Editing an antibody against dihydrofolate reductase

The target is dihydrofolate reductase, the enzyme that reduces dihydrofolate to tetrahydrofolate. The site spans helices and loops that mix hydrophobic and charged side chains.

Target sequence: MKLKLIYARAANGVIGLNNQMPWHLPEDLAHFKRTTLGCPVLMGRKTWESIPAKFRPLPGRANLVITRQLNWHAEGALVVHSLEEGLSLALAHCPEGKDLWVMGGAEIYAQAASIAEEAVVTEIDATFEGDAFAPTLGATWHEVSRESHVSTTGLKYSFVTYRQTL

Starting antibody Fv: VH: EVQLVESGGGLVQPGGSLRLSCAASGFTFSDSEMNWVRQAPGKGLEWVGQIYQKANKYTTHYAESVKGRFTISRDDSKNSLYLQMNSLKTEDTAVYYCARGSLLDESIFYWGQGTTVTVSS VL: DIVMTQTPLSLSVTPGQPASISCKSSQSLLKFRLFATFNWVLQKPGQSPQRLIYEISNRDSGVPDRFSGSGSGTDFTLKISRVEAEDVGVYYCMQNTEELTFGQGTKLEIK

Every structure and binding effect here is a computed estimate, plausible but unmeasured. Residues are numbered sequentially along each chain, and each design is made from the template, the best design so far.

Q: What happens with light-chain K31L and R33M in CDR-L1, plus I56S in CDR-L2?

A: Predicted affinity decreases. In the template, light-chain K31 rests on target P52 and light-chain I56 on target H24, while light-chain R33 lies against target M21 and F32 and forms a salt bridge with D28. Methionine cannot keep that bridge, and serine offers less surface, but the design cannot be placed reliably and no edit can be singled out.

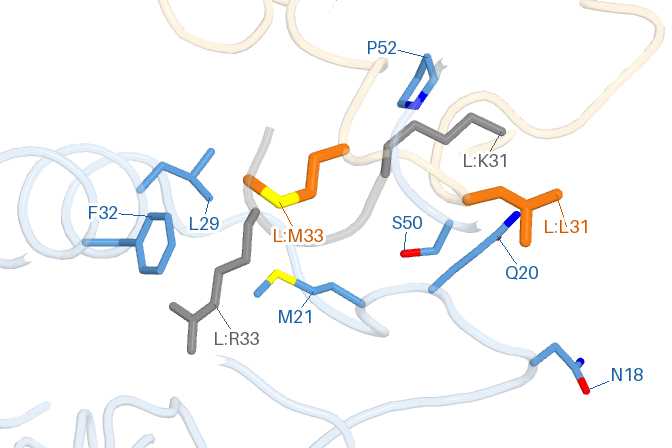
Light-chain R33M and K31L overlaid on the template pose, with old side chains gray, new ones orange, and target residues including M21, F32 and P52 blue. The close-ups each come from a single predicted structure, whose polar contacts are dashed; the text goes by what most predictions agree on, which may be fewer bonds.

Q: How about heavy-chain L104V with light-chain F35M and E98W?

A: This is a poorer predicted binder. Heavy-chain L104, in CDR-H3, originally meets target F55, L58 and P59; light-chain F35 meets target L29; and light-chain E98 grazes target K54. Shortening the leucine or removing the phenyl ring may loosen hydrophobic packing, though the new contacts are uncertain.

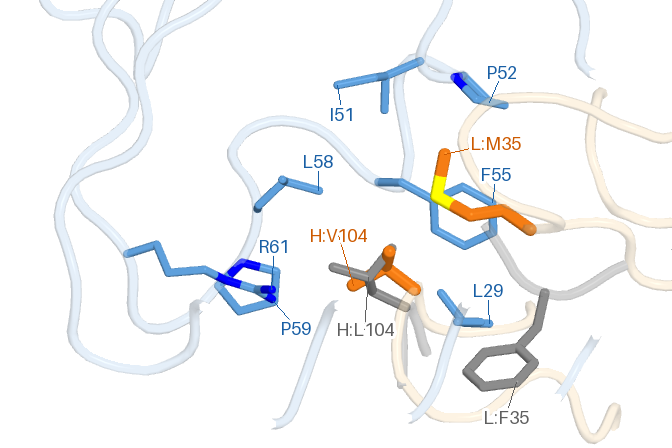
Heavy-chain L104V and light-chain F35M with target L29, F55, L58 and P59.

Q: What if heavy-chain A55V and L104D join light-chain K31R?

A: Predicted affinity decreases sharply, and no dependable pose emerges. Heavy-chain A55 has no stable contact to lose, and the light-chain edit preserves the charge beside target P52. The likeliest cause is aspartate replacing the leucine that covers hydrophobic target F55, L58 and P59.

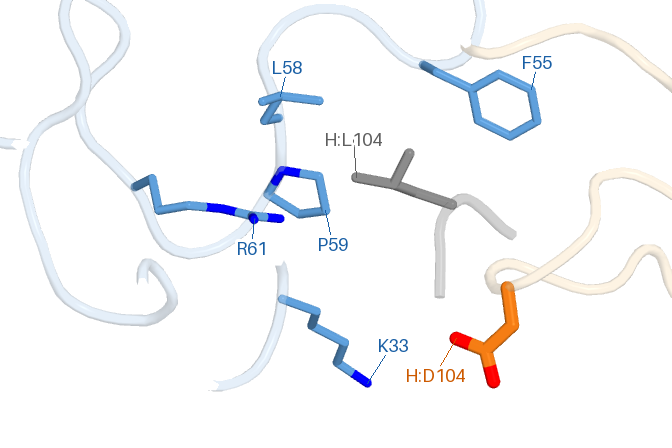
Heavy-chain L104D overlaid on the template pose near target F55, L58 and P59.

Q: What does light-chain R33P do alone?

A: It is expected to reduce affinity. Proline has neither the charge to pair with target D28 nor the long side chain that lies along target M21 and F32. Presumably nothing in this loop compensates, though the new pose is unresolved.

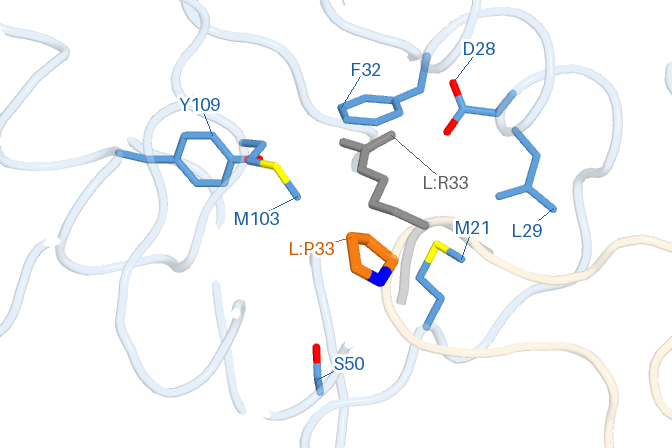
Light-chain R33P with target M21, D28 and F32.

Q: And heavy-chain L104E alone?

A: The design is a much poorer predicted binder, with no reliable placement. Here one edit is responsible. A carboxylate facing target F55, L58 and P59 would shed water without finding a partner among them, which probably explains the preference for leucine.

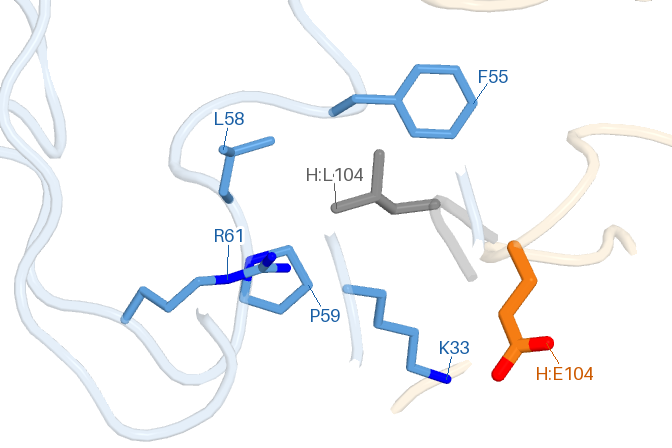
Heavy-chain L104E overlaid on the template pose near target F55, L58 and P59.

Q: What follows from heavy-chain E33D in CDR-H1 and Y52E in CDR-H2, with light-chain R33V?

A: Predicted affinity decreases greatly. The template holds target K54 between a salt bridge from heavy-chain E33 and the ring of heavy-chain Y52. The edits shorten the acid, remove the ring and take away the light-chain partner of target D28. Any could matter, and the new pose is too uncertain to say which.

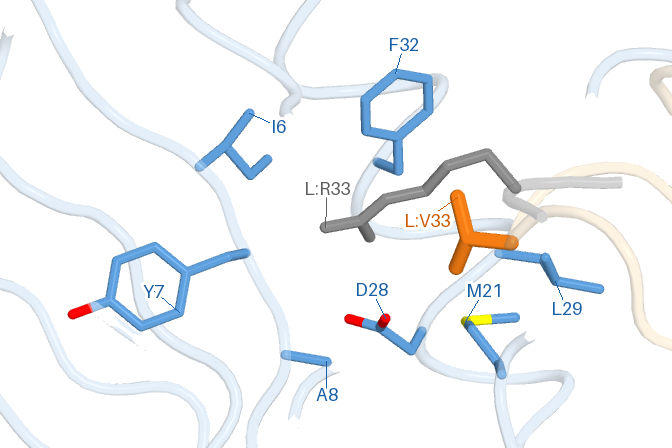
Light-chain R33V with target M21, D28 and F32.

Q: How does light-chain K31F fare?

A: Predicted affinity increases, and this becomes the template. Like the lysine, the phenylalanine touches target P52, but an aromatic face plausibly suits the proline ring better. Nearby, light-chain R33 gains target A8, and light-chain L34 moves from target P52 and F55 to F32 and L58.

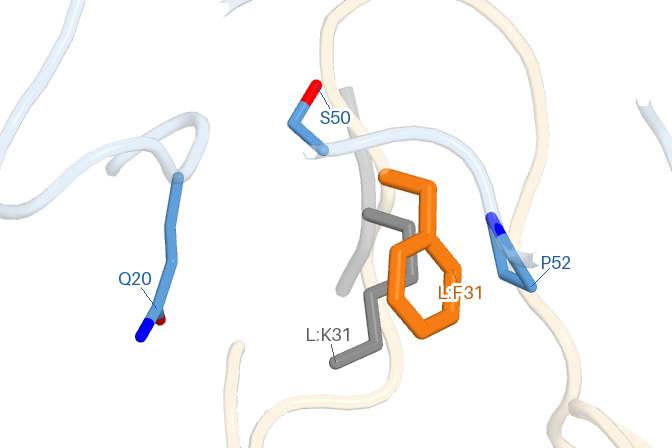
Light-chain K31F with target Q20, S50 and P52.

Q: What about heavy-chain L104E with light-chain E98Y in CDR-L3?

A: The pair is expected to reduce affinity severely, and the pose is undetermined. Charge again replaces the leucine against target F55 and P59. Light-chain E98 may matter too, since in this template it touches target P52 and makes hydrogen bonds with the target A53 backbone and, through its own backbone, target K54.

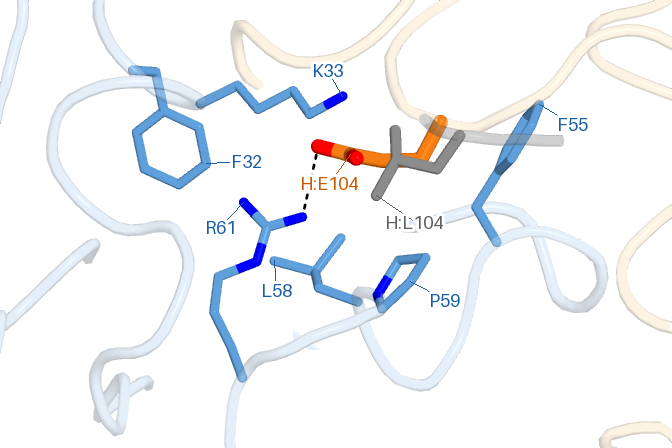
Heavy-chain L104E with target F55, L58 and P59.

Q: What comes of heavy-chain A55V in CDR-H2 with light-chain L34A in CDR-L1?

A: This is a better predicted binder, and both edits enter the template. Heavy-chain V55 reaches target P57, where alanine has no lasting contact. Light-chain A34 touches target M21, giving up the leucine's contacts with target F32, I51, L58 and M103. Heavy-chain N56 also gains a hydrogen bond to the target R56 backbone. The heavy-chain gains may outweigh the lost packing, but neither edit is isolated.

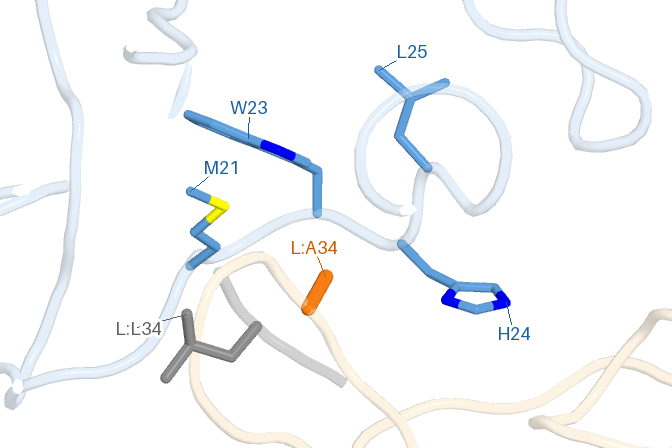
Light-chain L34A near target M21, W23 and H24, with the old binder overlaid on the new pose.

Q: Where do light-chain F31M and R33I lead?

A: To a far poorer predicted binder, whose position on the target is unclear. The ring against target P52 goes, as does the arginine that pairs with target D28 and touches Y7, M21 and F32. Either loss could contribute.

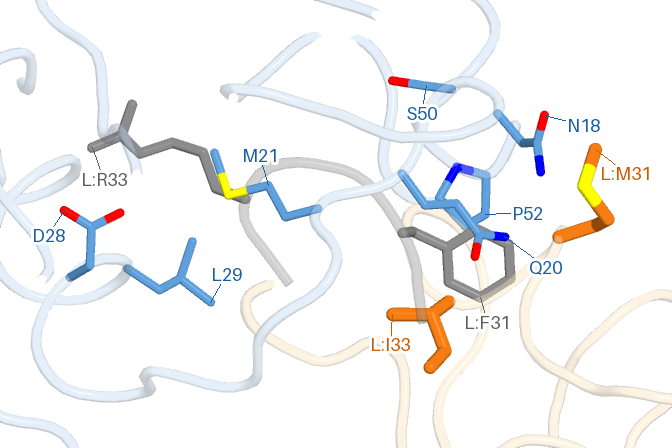
Light-chain R33I and F31M overlaid on the template pose near target M21, D28 and P52.

Q: What if CDR-L1 takes light-chain L30N, R33P and A34I together?

A: They are expected to enhance affinity, and all three join the template. The pose shifts. Light-chain P33 gives up the arginine's bridge to target D28 and nestles against target F32, I51, L58 and M103. Light-chain I34 covers target P52 and F55 in place of M21, while light-chain N30 loses a backbone hydrogen bond to target Q20 and only brushes the surface. Heavy-chain D105 gains a salt bridge to target K33 and contact with P59. Since R33P alone lowers predicted affinity in the starting design, its value seems to depend on the surrounding residues.

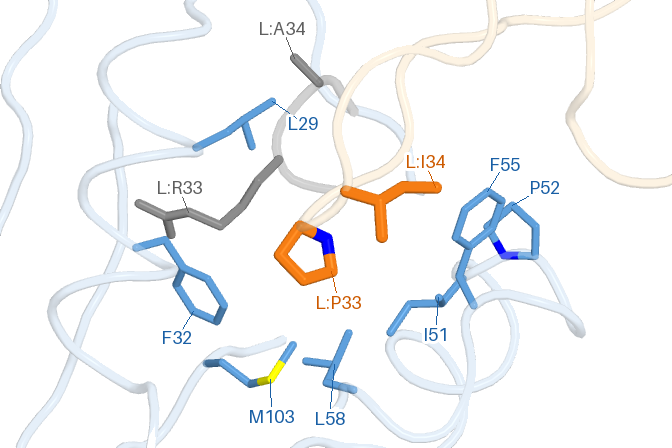
Light-chain R33P and A34I with target F32, I51, P52, F55, L58 and M103.

Q: How about heavy-chain G101I in CDR-H3 with light-chain N96D in CDR-L3?

A: Predicted affinity decreases steeply. Light-chain D96 trades a backbone hydrogen bond to target K54 for a salt bridge, but the pose moves and heavy-chain D105 loses target K33 and P59. Neither residue at heavy-chain 101 holds a steady target contact, so the added bulk may act through loop shape.

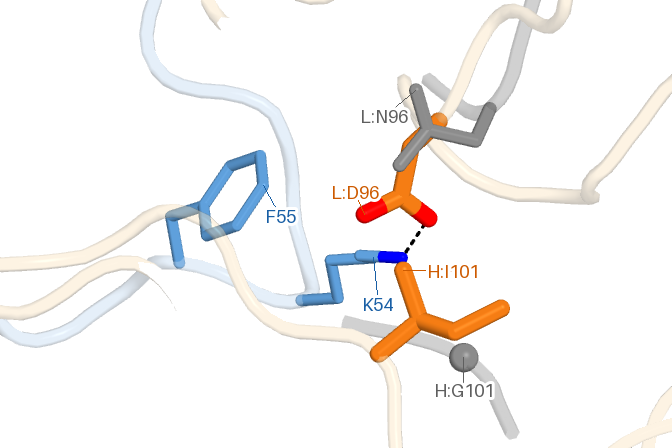
Light-chain N96D and heavy-chain G101I with target K54 and F55.

Q: And heavy-chain G101I with light-chain S57T in CDR-L2?

A: This is a much poorer predicted binder. The serine's hydrogen bond to target H24 gives way to a glancing touch, and heavy-chain D105 leaves target P59. Heavy-chain I101 still has no stable target contact; its presence in both large declines hints that the loop needs glycine's small size or flexibility.

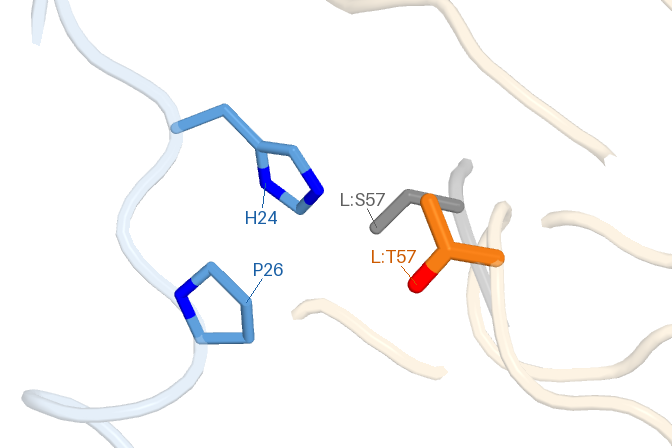
Light-chain S57T with target H24 and P26.

Q: What does light-chain I56H do by itself?

A: It is expected to reduce affinity greatly. Histidine touches target H24 as isoleucine does, but neighboring light-chain S57 loses its hydrogen bond there. Heavy-chain D105 also loses target P59, and light-chain F32 loses target M103. The polar ring may fit less well and unsettle the wider interface.

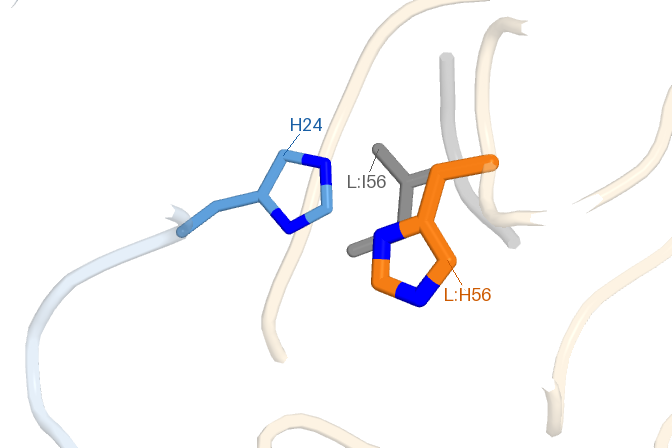
Light-chain I56H with target H24.

Q: What happens with heavy-chain Q53E in CDR-H2, plus light-chain S57T and, in CDR-L3, E99T?

A: Predicted affinity decreases markedly. Light-chain T57 keeps the hydrogen bond to target H24, and the other two positions have no consistent contact before or after. Light-chain F35 moves from target L29 and A30 to F55, and heavy-chain D105 loses target P59. The edited residues' own contacts do not explain the decline.

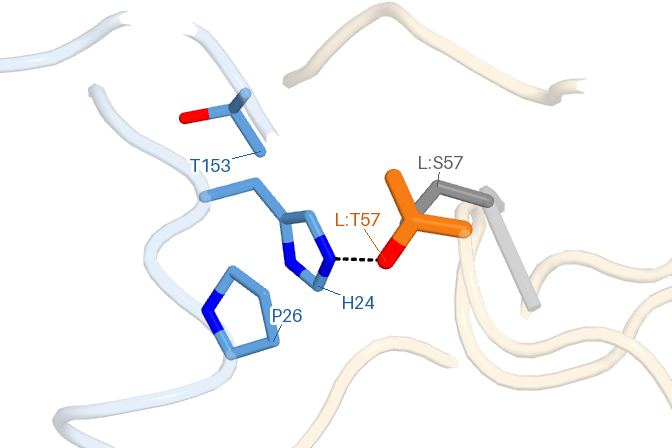
Light-chain S57T with target H24, P26 and T153.

Q: How does heavy-chain S32D in CDR-H1 fare with light-chain S57T and N96D?

A: The result is a poorer predicted binder. Heavy-chain position 32 remains without a steady contact. Both light-chain positions keep their hydrogen bonds, with T57 adding packing against target H24 and D96 a salt bridge to target K54. However, heavy-chain D105 loses target K33 and P59, and light-chain F31 loses target Q20, which may cost more than the additions return.

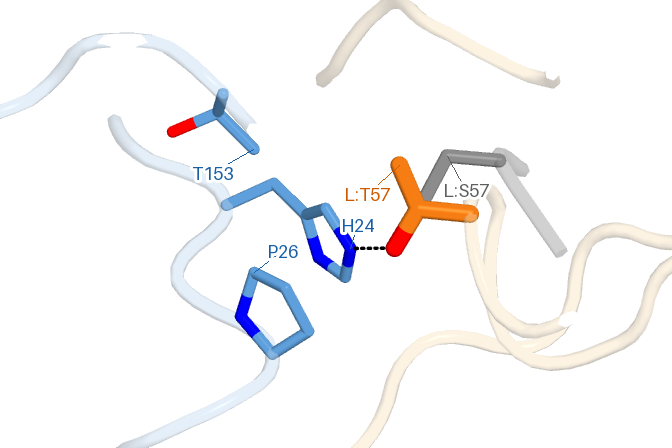
Light-chain S57T beside target H24, P26 and T153.

The best design overall is therefore the template carrying heavy-chain A55V and light-chain L30N, K31F, R33P and L34I. It is a far better predicted binder than the start, and its interface is modelled with confidence.

Final sequence: VH: EVQLVESGGGLVQPGGSLRLSCAASGFTFSDSEMNWVRQAPGKGLEWVGQIYQKVNKYTTHYAESVKGRFTISRDDSKNSLYLQMNSLKTEDTAVYYCARGSLLDESIFYWGQGTTVTVSS VL: DIVMTQTPLSLSVTPGQPASISCKSSQSLNFFPIFATFNWVLQKPGQSPQRLIYEISNRDSGVPDRFSGSGSGTDFTLKISRVEAEDVGVYYCMQNTEELTFGQGTKLEIK

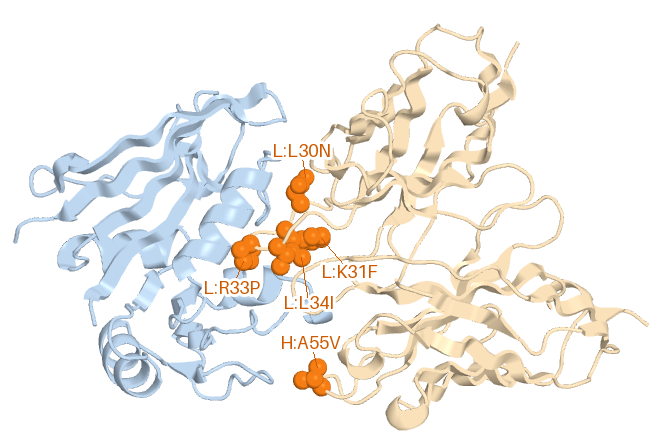
The final complex, with the target pale blue, the binder pale orange, and side chains that differ from the start as orange spheres.

What does this target want from a binder? The predictions favor a hydrophobic CDR-L1. In the light chain, that means aromatic F31 against target P52, F32 against target M21 and M103, compact P33 against target F32, I51 and L58, I34 against target P52 and F55, and F35 against target L29 and A30. Giving up light-chain R33 is favored only where proline arrives together with N30 and I34.

Around that core, the predictions favor hydrophobic heavy-chain L104 on target P59 and acidic heavy-chain D105 paired with target K33. The contact between this aspartate and target P59 disappears in every design made from the final template, all of them poorer predicted binders. Target K54 is met by acidic heavy-chain E33, aromatic heavy-chain Y52 and the backbone of light-chain N96. Light-chain E98 bonds to the target A53 backbone, while aliphatic light-chain I56 and small, polar light-chain S57 hold target H24.

The clearest things to avoid are an acid at heavy-chain 104 and histidine at light-chain 56. Heavy-chain G101I and light-chain S57T and N96D are also suspect, although they appear only in combinations. An added salt bridge is no guarantee of higher predicted affinity when contacts elsewhere slip.